# Nanobody replacements against an anti-sigma factor antagonist

The target is an anti-sigma factor antagonist from Bacillota, possibly a single domain of it. The site is a mostly helical surface with adjoining loops, mixing hydrophobic and charged side chains.

Target sequence: MGKMEETGIFEIREDCLLVHMPEEVDHHTTKSIRRLADHYLLDNRVQQIVFDFADTMFMDSSGIGLLSGRNARIACFGGRTIVINANPRIRKLLQIAGLQDQVCIMDEI

Starting nanobody: QVQLVESGGGSVQAGGSLRLSCAASGRTISTFLMAWFRQAPGKERENVAVIRAVSGRTYYAESVKGRFTISRDNAKNTVYLQMNSLKPEDTAVYYCAAVDEELADRPGGIVQTYWGQGTQVTVSS

The two are predicted to dock like this:
Amino acid sequence: MGKMEETGIFEIREDCLLVHMPEEVDHHTTKSIRRLADHYLLDNRVQQIVFDFADTMFMDSSGIGLLSGRNARIACFGGRTIVINANPRIRKLLQIAGLQDQVCIMDEI
Amino acid sequence: QVQLVESGGGSVQAGGSLRLSCAASGRTISTFLMAWFRQAPGKERENVAVIRAVSGRTYYAESVKGRFTISRDNAKNTVYLQMNSLKPEDTAVYYCAAVDEELADRPGGIVQTYWGQGTQVTVSS
Repeated sequence: MGKMEETGIFEIREDCLLVHMPEEVDHHTTKSIRRLADHYLLDNRVQQIVFDFADTMFMDSSGIGLLSGRNARIACFGGRTIVINANPRIRKLLQIAGLQDQVCIMDEI
Repeated sequence: QVQLVESGGGSVQAGGSLRLSCAASGRTISTFLMAWFRQAPGKERENVAVIRAVSGRTYYAESVKGRFTISRDNAKNTVYLQMNSLKPEDTAVYYCAAVDEELADRPGGIVQTYWGQGTQVTVSS
């Protein structure tokens, strides 16, 4: 059980980093999530990063940038990005941003 | 826009050495994380080595640790993979990959991974 403070909850199992995204994903909430995610990606050989949008109702371009940047970085280590529990609006945002072809989006829990 | 071109591949006997080069054009790579991947016939592409842009920290797959060395020369806009003590199982097409880490650190930046076309390495016993 790791320390979880600001806008997200991180869980780590071996080579998988799970990020529980907040209700609103914007410039304010992504600041700490980006910093913490980069810490784990840089310090260990994470092979999967999972963004869990179960509680997320809103996401702007800051959230898109967060996903894009972390996906590009982990891909250079041979890892992959997974998105789960995205509602139709979040899935549409990912599609418009072109991320649907770069990350693994799962339909169900 | 960045273009990556790999070179230095070829055929070599087991125990031999090869040096791969990845020349970048279009932009300087000083802010880029650079990586080497390989893909053997019938297998998935796998990461071989990574070098960070600013820190210069390197990472290696276990199968190549101690035998392969990744390095960069920002003045020549080029990344290298020195491959020593080559084994038949190192036979693969080797690909260079790059990500602009400076852009990846921006809050709203959309980044992409750039890939080269690959260079063949064949190690015979």

All structures and binding effects described here come from prediction rather than measurement. Numbering runs sequentially along each chain, without an antibody scheme. Replacements are always in the nanobody, and each mutant is built on the template, meaning the best design so far.

## Ala35 to Ile, Ile110 to Val

Is this mutant a poorer binder than the template?

Result: Yes, it is predicted to be far poorer, with no reliable pose. In the template, CDR1 Ala35 rests against target Cys76 and CDR3 Ile110 against target Ile64. Added bulk may crowd the first contact, or the shorter valine may weaken the second.

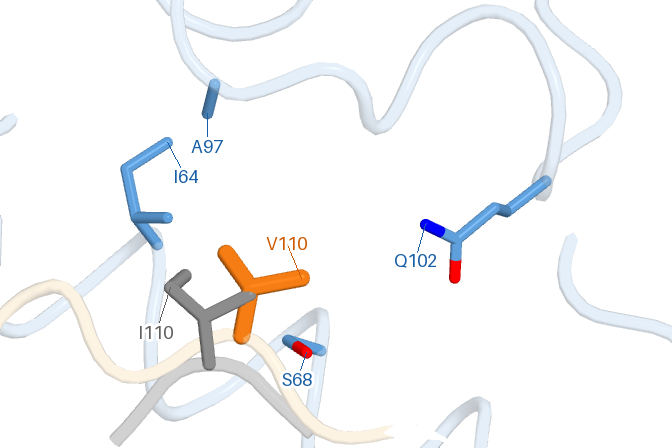
Ile110 to Val near target Ile64, Ser68, Ala97 and Gln102, with the old side chain gray, the new one orange and the target blue. Here and below, any dashes link polar atoms that lie close in one sampled model; only those that persist from model to model count as bonds in the text.

## Leu33 to Ile, Val99 to Arg

Which describes this mutant, a stronger binder or a weaker one?

Result: A much weaker one, by prediction. CDR1 Leu33 lies against target Cys76 and Phe77, and CDR3 Val99 against target Ala72 and Cys76. The mutant finds no convincing placement, perhaps because a long, charged arginine suits this hydrophobic patch poorly, though isoleucine's different branching could also matter.

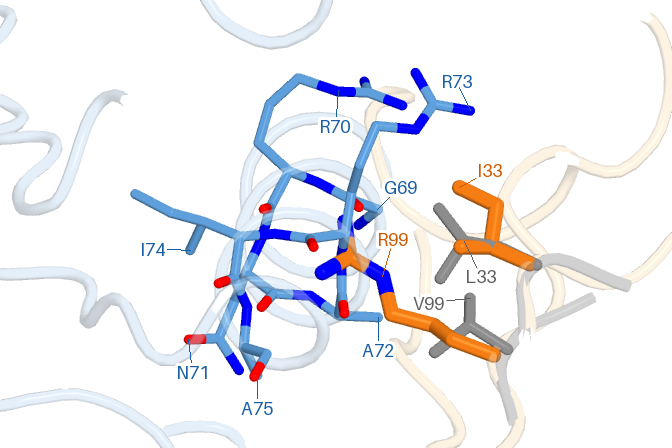
Val99 to Arg and Leu33 to Ile, laid onto the template's pose near target Ala72 and Arg73.

## Arg57 to Tyr, Asp105 to His

Do these replacements do anything to binding?

Result: Yes, they greatly weaken predicted binding and leave the pose uncertain. CDR2 Arg57 only grazes target Leu42 and Asp43. CDR3 Asp105, although near the like-charged target Asp38, forms a salt bridge with target Arg73. Histidine gives up that negative charge, a plausible cost.

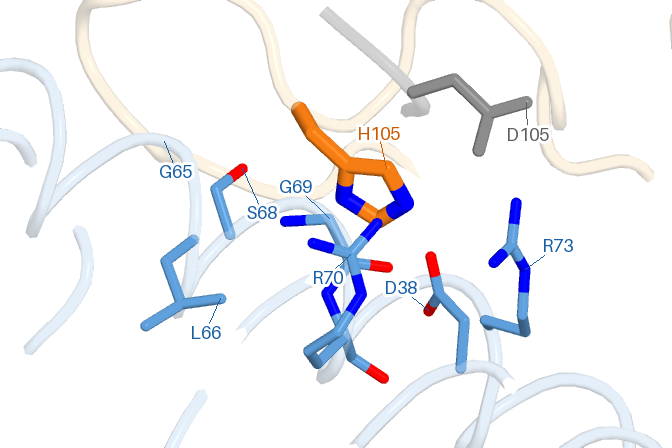
Asp105 to His, laid onto the template's pose near target Asp38, Arg70 and Arg73.

## Val50 to Phe, Arg57 to Leu, Asp105 to Pro, Gly109 to Ala

Where does this mutant land relative to the template?

Result: Far below it in predicted binding, without a dependable pose. CDR2 Val50 meets target Phe77, where a ring may not fit. Proline removes the acid at 105, and both it and alanine at 109 restrict the CDR3 backbone. These effects cannot be separated from the change at 57.

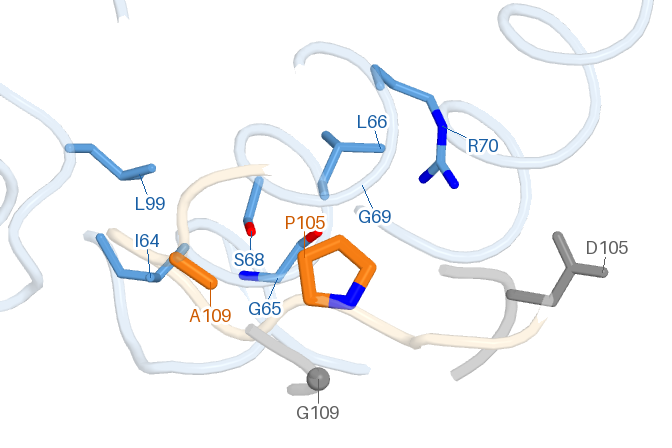
Asp105 to Pro and Gly109 to Ala, laid onto the template's pose near target Gly65, Ser68 and Arg70.

## Arg52 to Gly, Glu101 to Gln

Would this mutant bind better or worse than the template?

Result: Worse, the prediction says. Glycine nearly abandons CDR2's contact with target Leu42 at position 52. In CDR3, neutral Gln101 lies against that leucine instead of bridging to target Arg73. The pose shifts, with nanobody Leu33 and Ala35 leaving target Cys76. The lost charge pair may have helped hold the nanobody in register.

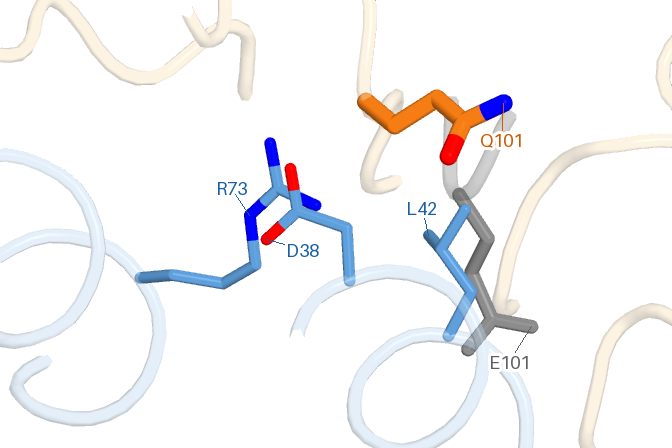
Glu101 to Gln near target Asp38, Leu42 and Arg73, with the old binder laid onto the new pose.

## Glu101 to Tyr, Pro107 to Tyr

Would these replacements tighten or loosen the grip?

Result: Loosen it greatly, as modelled, and no clear pose emerges. Tyrosine cannot reproduce Glu101's salt bridge to target Arg73. The other tyrosine displaces a proline that touches target Arg34 and may shape CDR3.

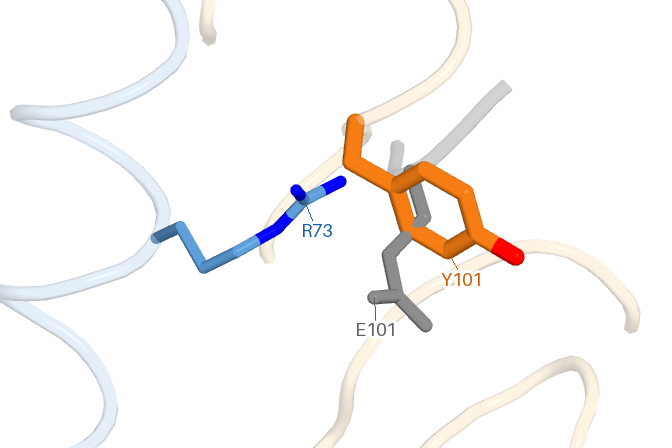
Glu101 to Tyr, laid onto the template's pose beside target Arg73.

## Tyr59 to Trp, Asp105 to Leu

Is this mutant a poorer binder than the template?

Result: Yes, far poorer by prediction, with its placement unresolved. CDR2 Tyr59 hydrogen-bonds to the backbone of target Leu42 and leans on target Phe77. Tryptophan is larger and lacks the hydroxyl, while Leu105 offers target Arg73 no charge. Either could be responsible.

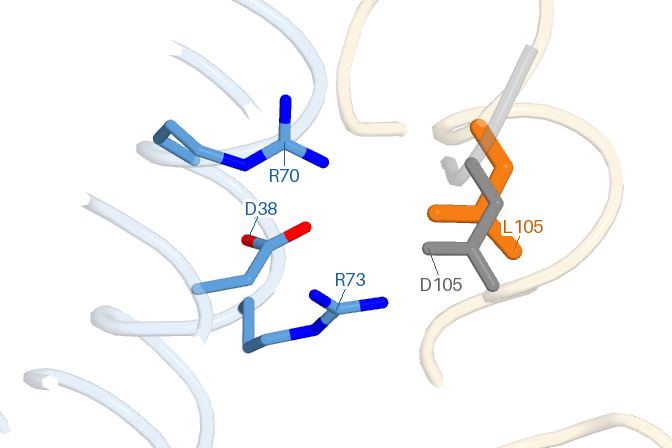
Asp105 to Leu, laid onto the template's pose near target Asp38, Arg70 and Arg73.

## Leu33 to Val, Gly109 to Arg

Is this a stronger binder or a weaker one?

Result: A much weaker one in the model, which cannot place it reliably. Valine has less reach than leucine toward target Cys76 and Phe77. CDR3 Gly109 skims target Gly65 and Ser68, where arginine may lack room.

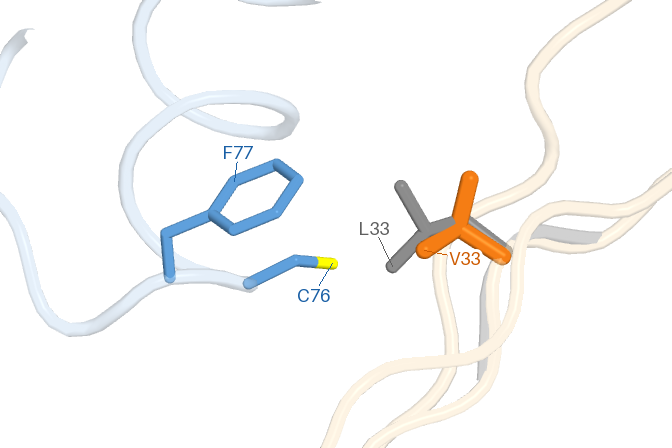
Leu33 to Val beside target Cys76 and Phe77.

## Leu33 to Val, Arg57 to Trp

Does this pair do anything to binding?

Result: Yes, predicted binding weakens sharply and the pose is uncertain. Arg57 has little contact to lose, so the shortened side chain facing target Cys76 and Phe77 is a suspect. However, the bulky tryptophan may also interfere.

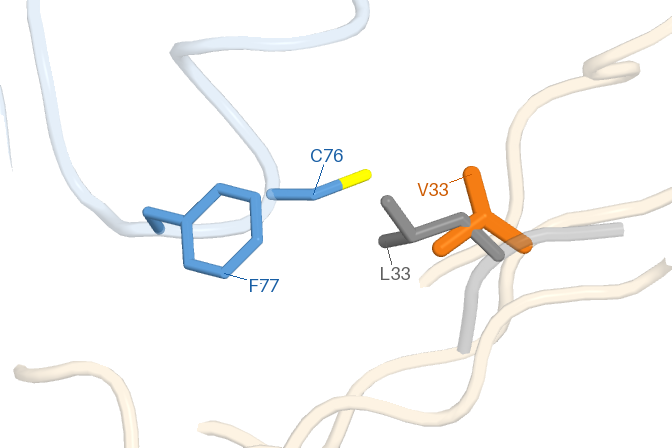
Leu33 to Val, with target Cys76 and Phe77 drawn.

## Glu101 to Gly, Asp105 to Glu

Where does this mutant land?

Result: Far below the template in predicted binding, with no trustworthy pose. Both original acids pair with target Arg73. Glycine deletes one, and the longer glutamate at 105 apparently cannot compensate.

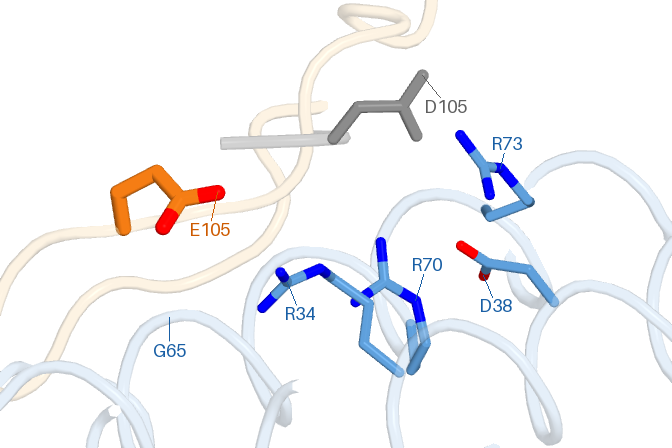
Asp105 to Glu, laid onto the template's pose near target Arg34, Asp38, Arg70 and Arg73.

## Met34 to Phe, Thr113 to Ile

Would this mutant bind better or worse?

Result: Better, by prediction, and it becomes the template. CDR3 Thr113 only brushes target Ala72, Ala75 and Cys76, whereas isoleucine settles against Ala72, plausibly extending the hydrophobic contact. CDR1 position 34 has no consistent target contact before or after, though it could contribute indirectly.

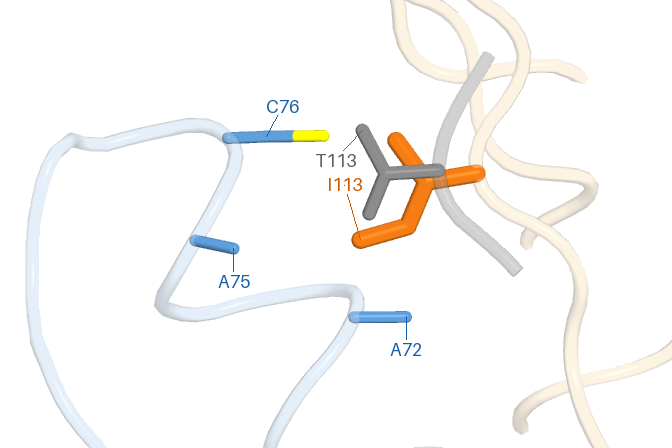
Thr113 to Ile near target Ala72, Ala75 and Cys76.

## Val50 to Ala, Glu101 to Gln, Gly109 to Glu, Val111 to Phe

Would these replacements tighten or loosen the grip?

Result: Loosen it greatly, in a prediction that yields no settled pose. CDR3 Val111 nestles against target Ser68, Gly69 and Ala72, with its backbone hydrogen-bonded to Ser68, and a ring could pry it away. Alanine offers target Phe77 less surface, glutamine removes a charge near target Arg73, and Glu109 adds bulk. No single cause is isolated.

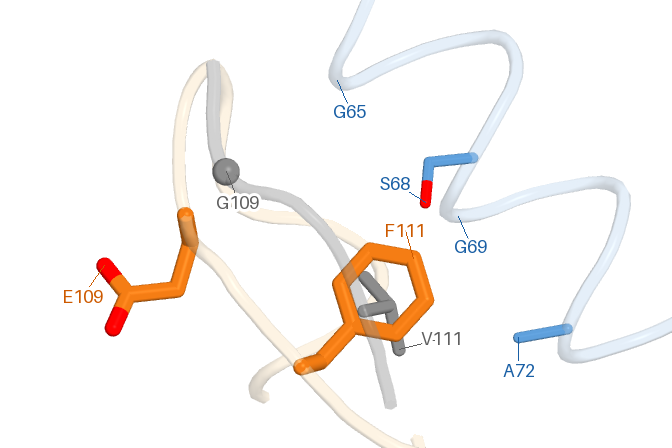
Val111 to Phe and Gly109 to Glu near target Gly65, Ser68, Gly69 and Ala72.

## Leu33 to Met, Ala104 to Asp

Is this mutant a poorer binder than the template?

Result: No, it is a better predicted binder and becomes the template. Leu33 by now touches only target Cys76, while flexible methionine also reaches Phe77. CDR3 Asp104 loses alanine's backbone hydrogen bond to target Arg70 and gains no lasting contact. Its neighbor Asp105, however, leaves target Asp38 and forms a salt bridge with Arg70. Both packing and charge pairing may help.

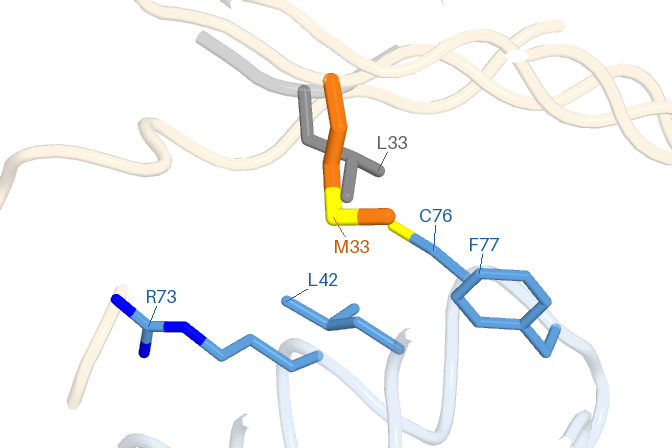
Leu33 to Met near target Leu42, Arg73, Cys76 and Phe77.

## Tyr59 to Ala, Gly108 to Ser

Is this a stronger binder or a weaker one?

Result: A much weaker one, as computed. Alanine forfeits tyrosine's hydrogen bond to target Leu42 and its packing with target Arg45 and Phe77. Ser108 loses the backbone-to-backbone hydrogen bond between CDR3 Gly108 and target Ser61. Nanobody Asp104 gains salt bridges to target Arg70 and Arg73, but it nears target Asp38, and nanobody Asp105 lets go of Arg70. The new charge pairs seem unable to offset the losses.

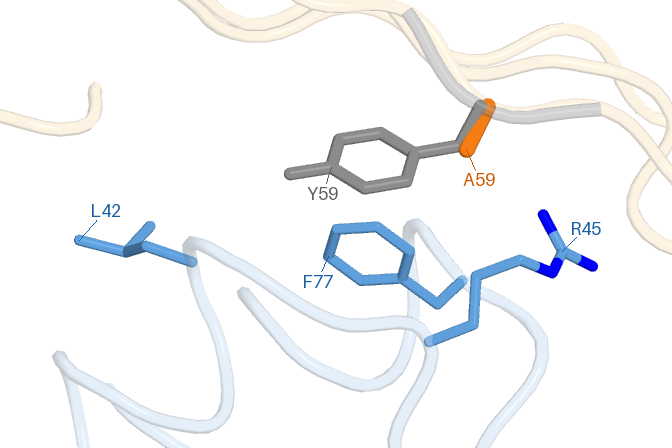
Tyr59 to Ala near target Leu42, Arg45 and Phe77.

## Asp105 to Tyr, Pro107 to Gln, Gly108 to Ile, Gly109 to Leu

Do these replacements do anything to binding?

Result: Yes, they severely weaken predicted binding, leaving no credible pose. In the template, this CDR3 stretch bridges to target Arg70 and hugs target Ser61. Removing its charge at 105, its proline and its glycines probably disrupts the loop's fit.

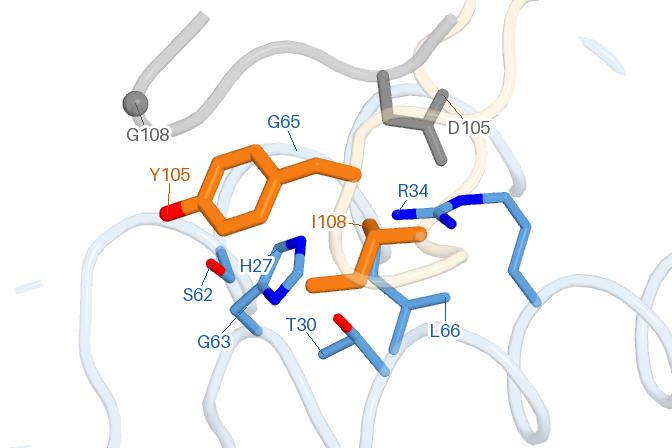
Asp105 to Tyr and Gly108 to Ile, laid onto the template's pose near target Arg34, Ser62 and Gly65.

## Pro107 to Val, Gly109 to Ala

Where does this mutant land?

Result: Far below the template in predicted binding, with no assured placement. Pro107 touches target Ser61, and Gly109 passes lightly over target Ile64, Gly65 and Ser68. That such modest replacements cost so much suggests backbone shape matters here.

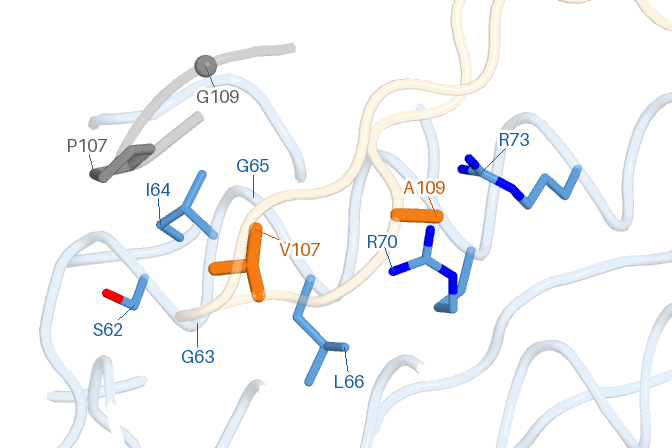
Gly109 to Ala and Pro107 to Val, laid onto the template's pose near target Ile64 and Gly65.

## Arg52 to Val, Arg57 to Lys, Ile110 to Leu, Gln112 to Glu

Would this mutant bind better or worse?

Result: Better, by prediction, and it becomes the template. Position 110 trades contact with target Leu99 for Gly98. Val52 only grazes target Leu42, which nanobody Tyr59 now lies against, and positions 57 and 112 make no regular contact. Nanobody Glu101 gains a salt bridge to target Arg73, while nanobody Asp105 loses its bridge to target Arg70. Less positive charge may suit this arginine-rich site, though no replacement can take sole credit.

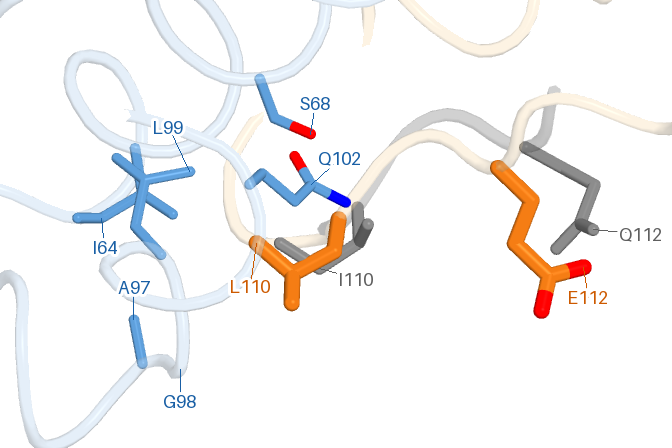
Ile110 to Leu and Gln112 to Glu near target Ala97, Gly98, Leu99 and Gln102.

## Glu101 to Ile, Asp104 to Thr, Asp105 to Glu, Leu110 to Asn

Would these replacements tighten or loosen the grip?

Result: Loosen it, as modelled. The template's salt bridges, from Glu101 to target Arg73, Asp104 to target Arg70 and Arg73, and Asp105 to target Arg34, all disappear. Thr104 hydrogen-bonds to Arg70 and Arg73 instead, and Asn110 swaps packing at target Gly98 for a hydrogen bond to the backbone of target Ala97. Neutral hydrogen bonds appear to be an incomplete substitute.

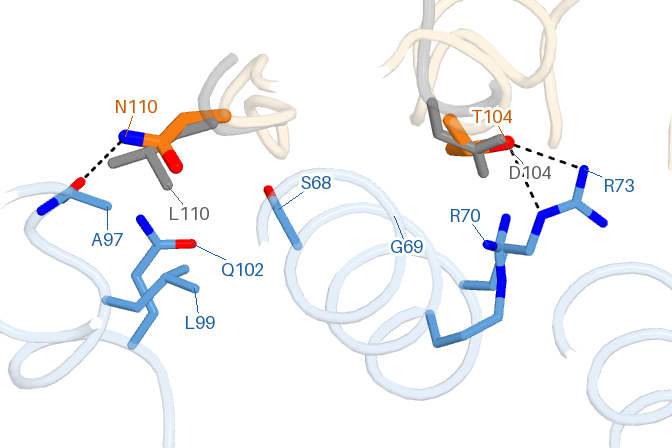
Asp104 to Thr and Leu110 to Asn near target Arg70, Arg73 and Ala97.

## What this target wants from a binder

The best design carries Met33, Phe34, Val52, Lys57, Asp104, Leu110, Glu112 and Ile113. Its predicted binding is far better than the starting nanobody's, with a confidently modelled interface.

Final nanobody: QVQLVESGGGSVQAGGSLRLSCAASGRTISTFMFAWFRQAPGKERENVAVIVAVSGKTYYAESVKGRFTISRDNAKNTVYLQMNSLKPEDTAVYYCAAVDEELDDRPGGLVEIYWGQGTQVTVSS

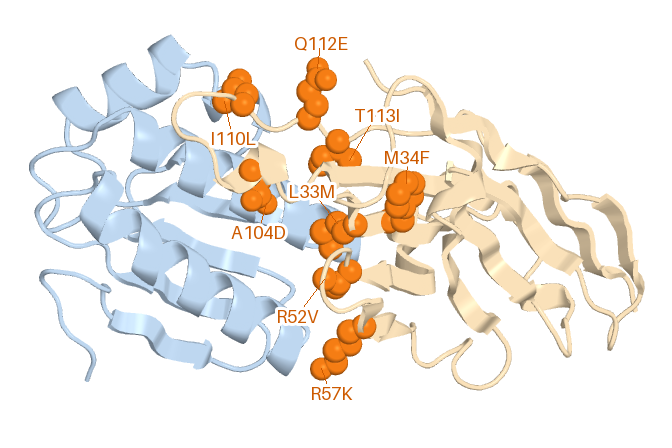
The final complex, with the target pale blue, the nanobody pale orange and side chains that differ from the start as orange spheres.

Because the replacements come in groups, lessons about single positions are inferences. The predictions favor hydrophobic cover for target Ala72, Cys76 and Phe77, supplied by nanobody Met33, Ala35, Val50, Val99 and Ile113. Framework Phe37 and Asn47 complete this patch, the latter hydrogen-bonding to the backbone of target Cys76. Nanobody Tyr59 provides both a ring against target Phe77 and a hydrogen bond to target Leu42.

They also favor acids at nanobody positions 101, 104 and 105, facing target Arg73, Arg70 and Arg34. Further along CDR3, they favor Pro107, Gly108 and Gly109 for a close approach around target Ser61, followed by leucine at 110 and a compact valine at 111.

The modelled results argue against removing those acids, replacing the proline or glycines, or exchanging Tyr59. They also count against isoleucine or valine at nanobody position 33, resizing Val50 and placing large hydrophobic side chains at 57.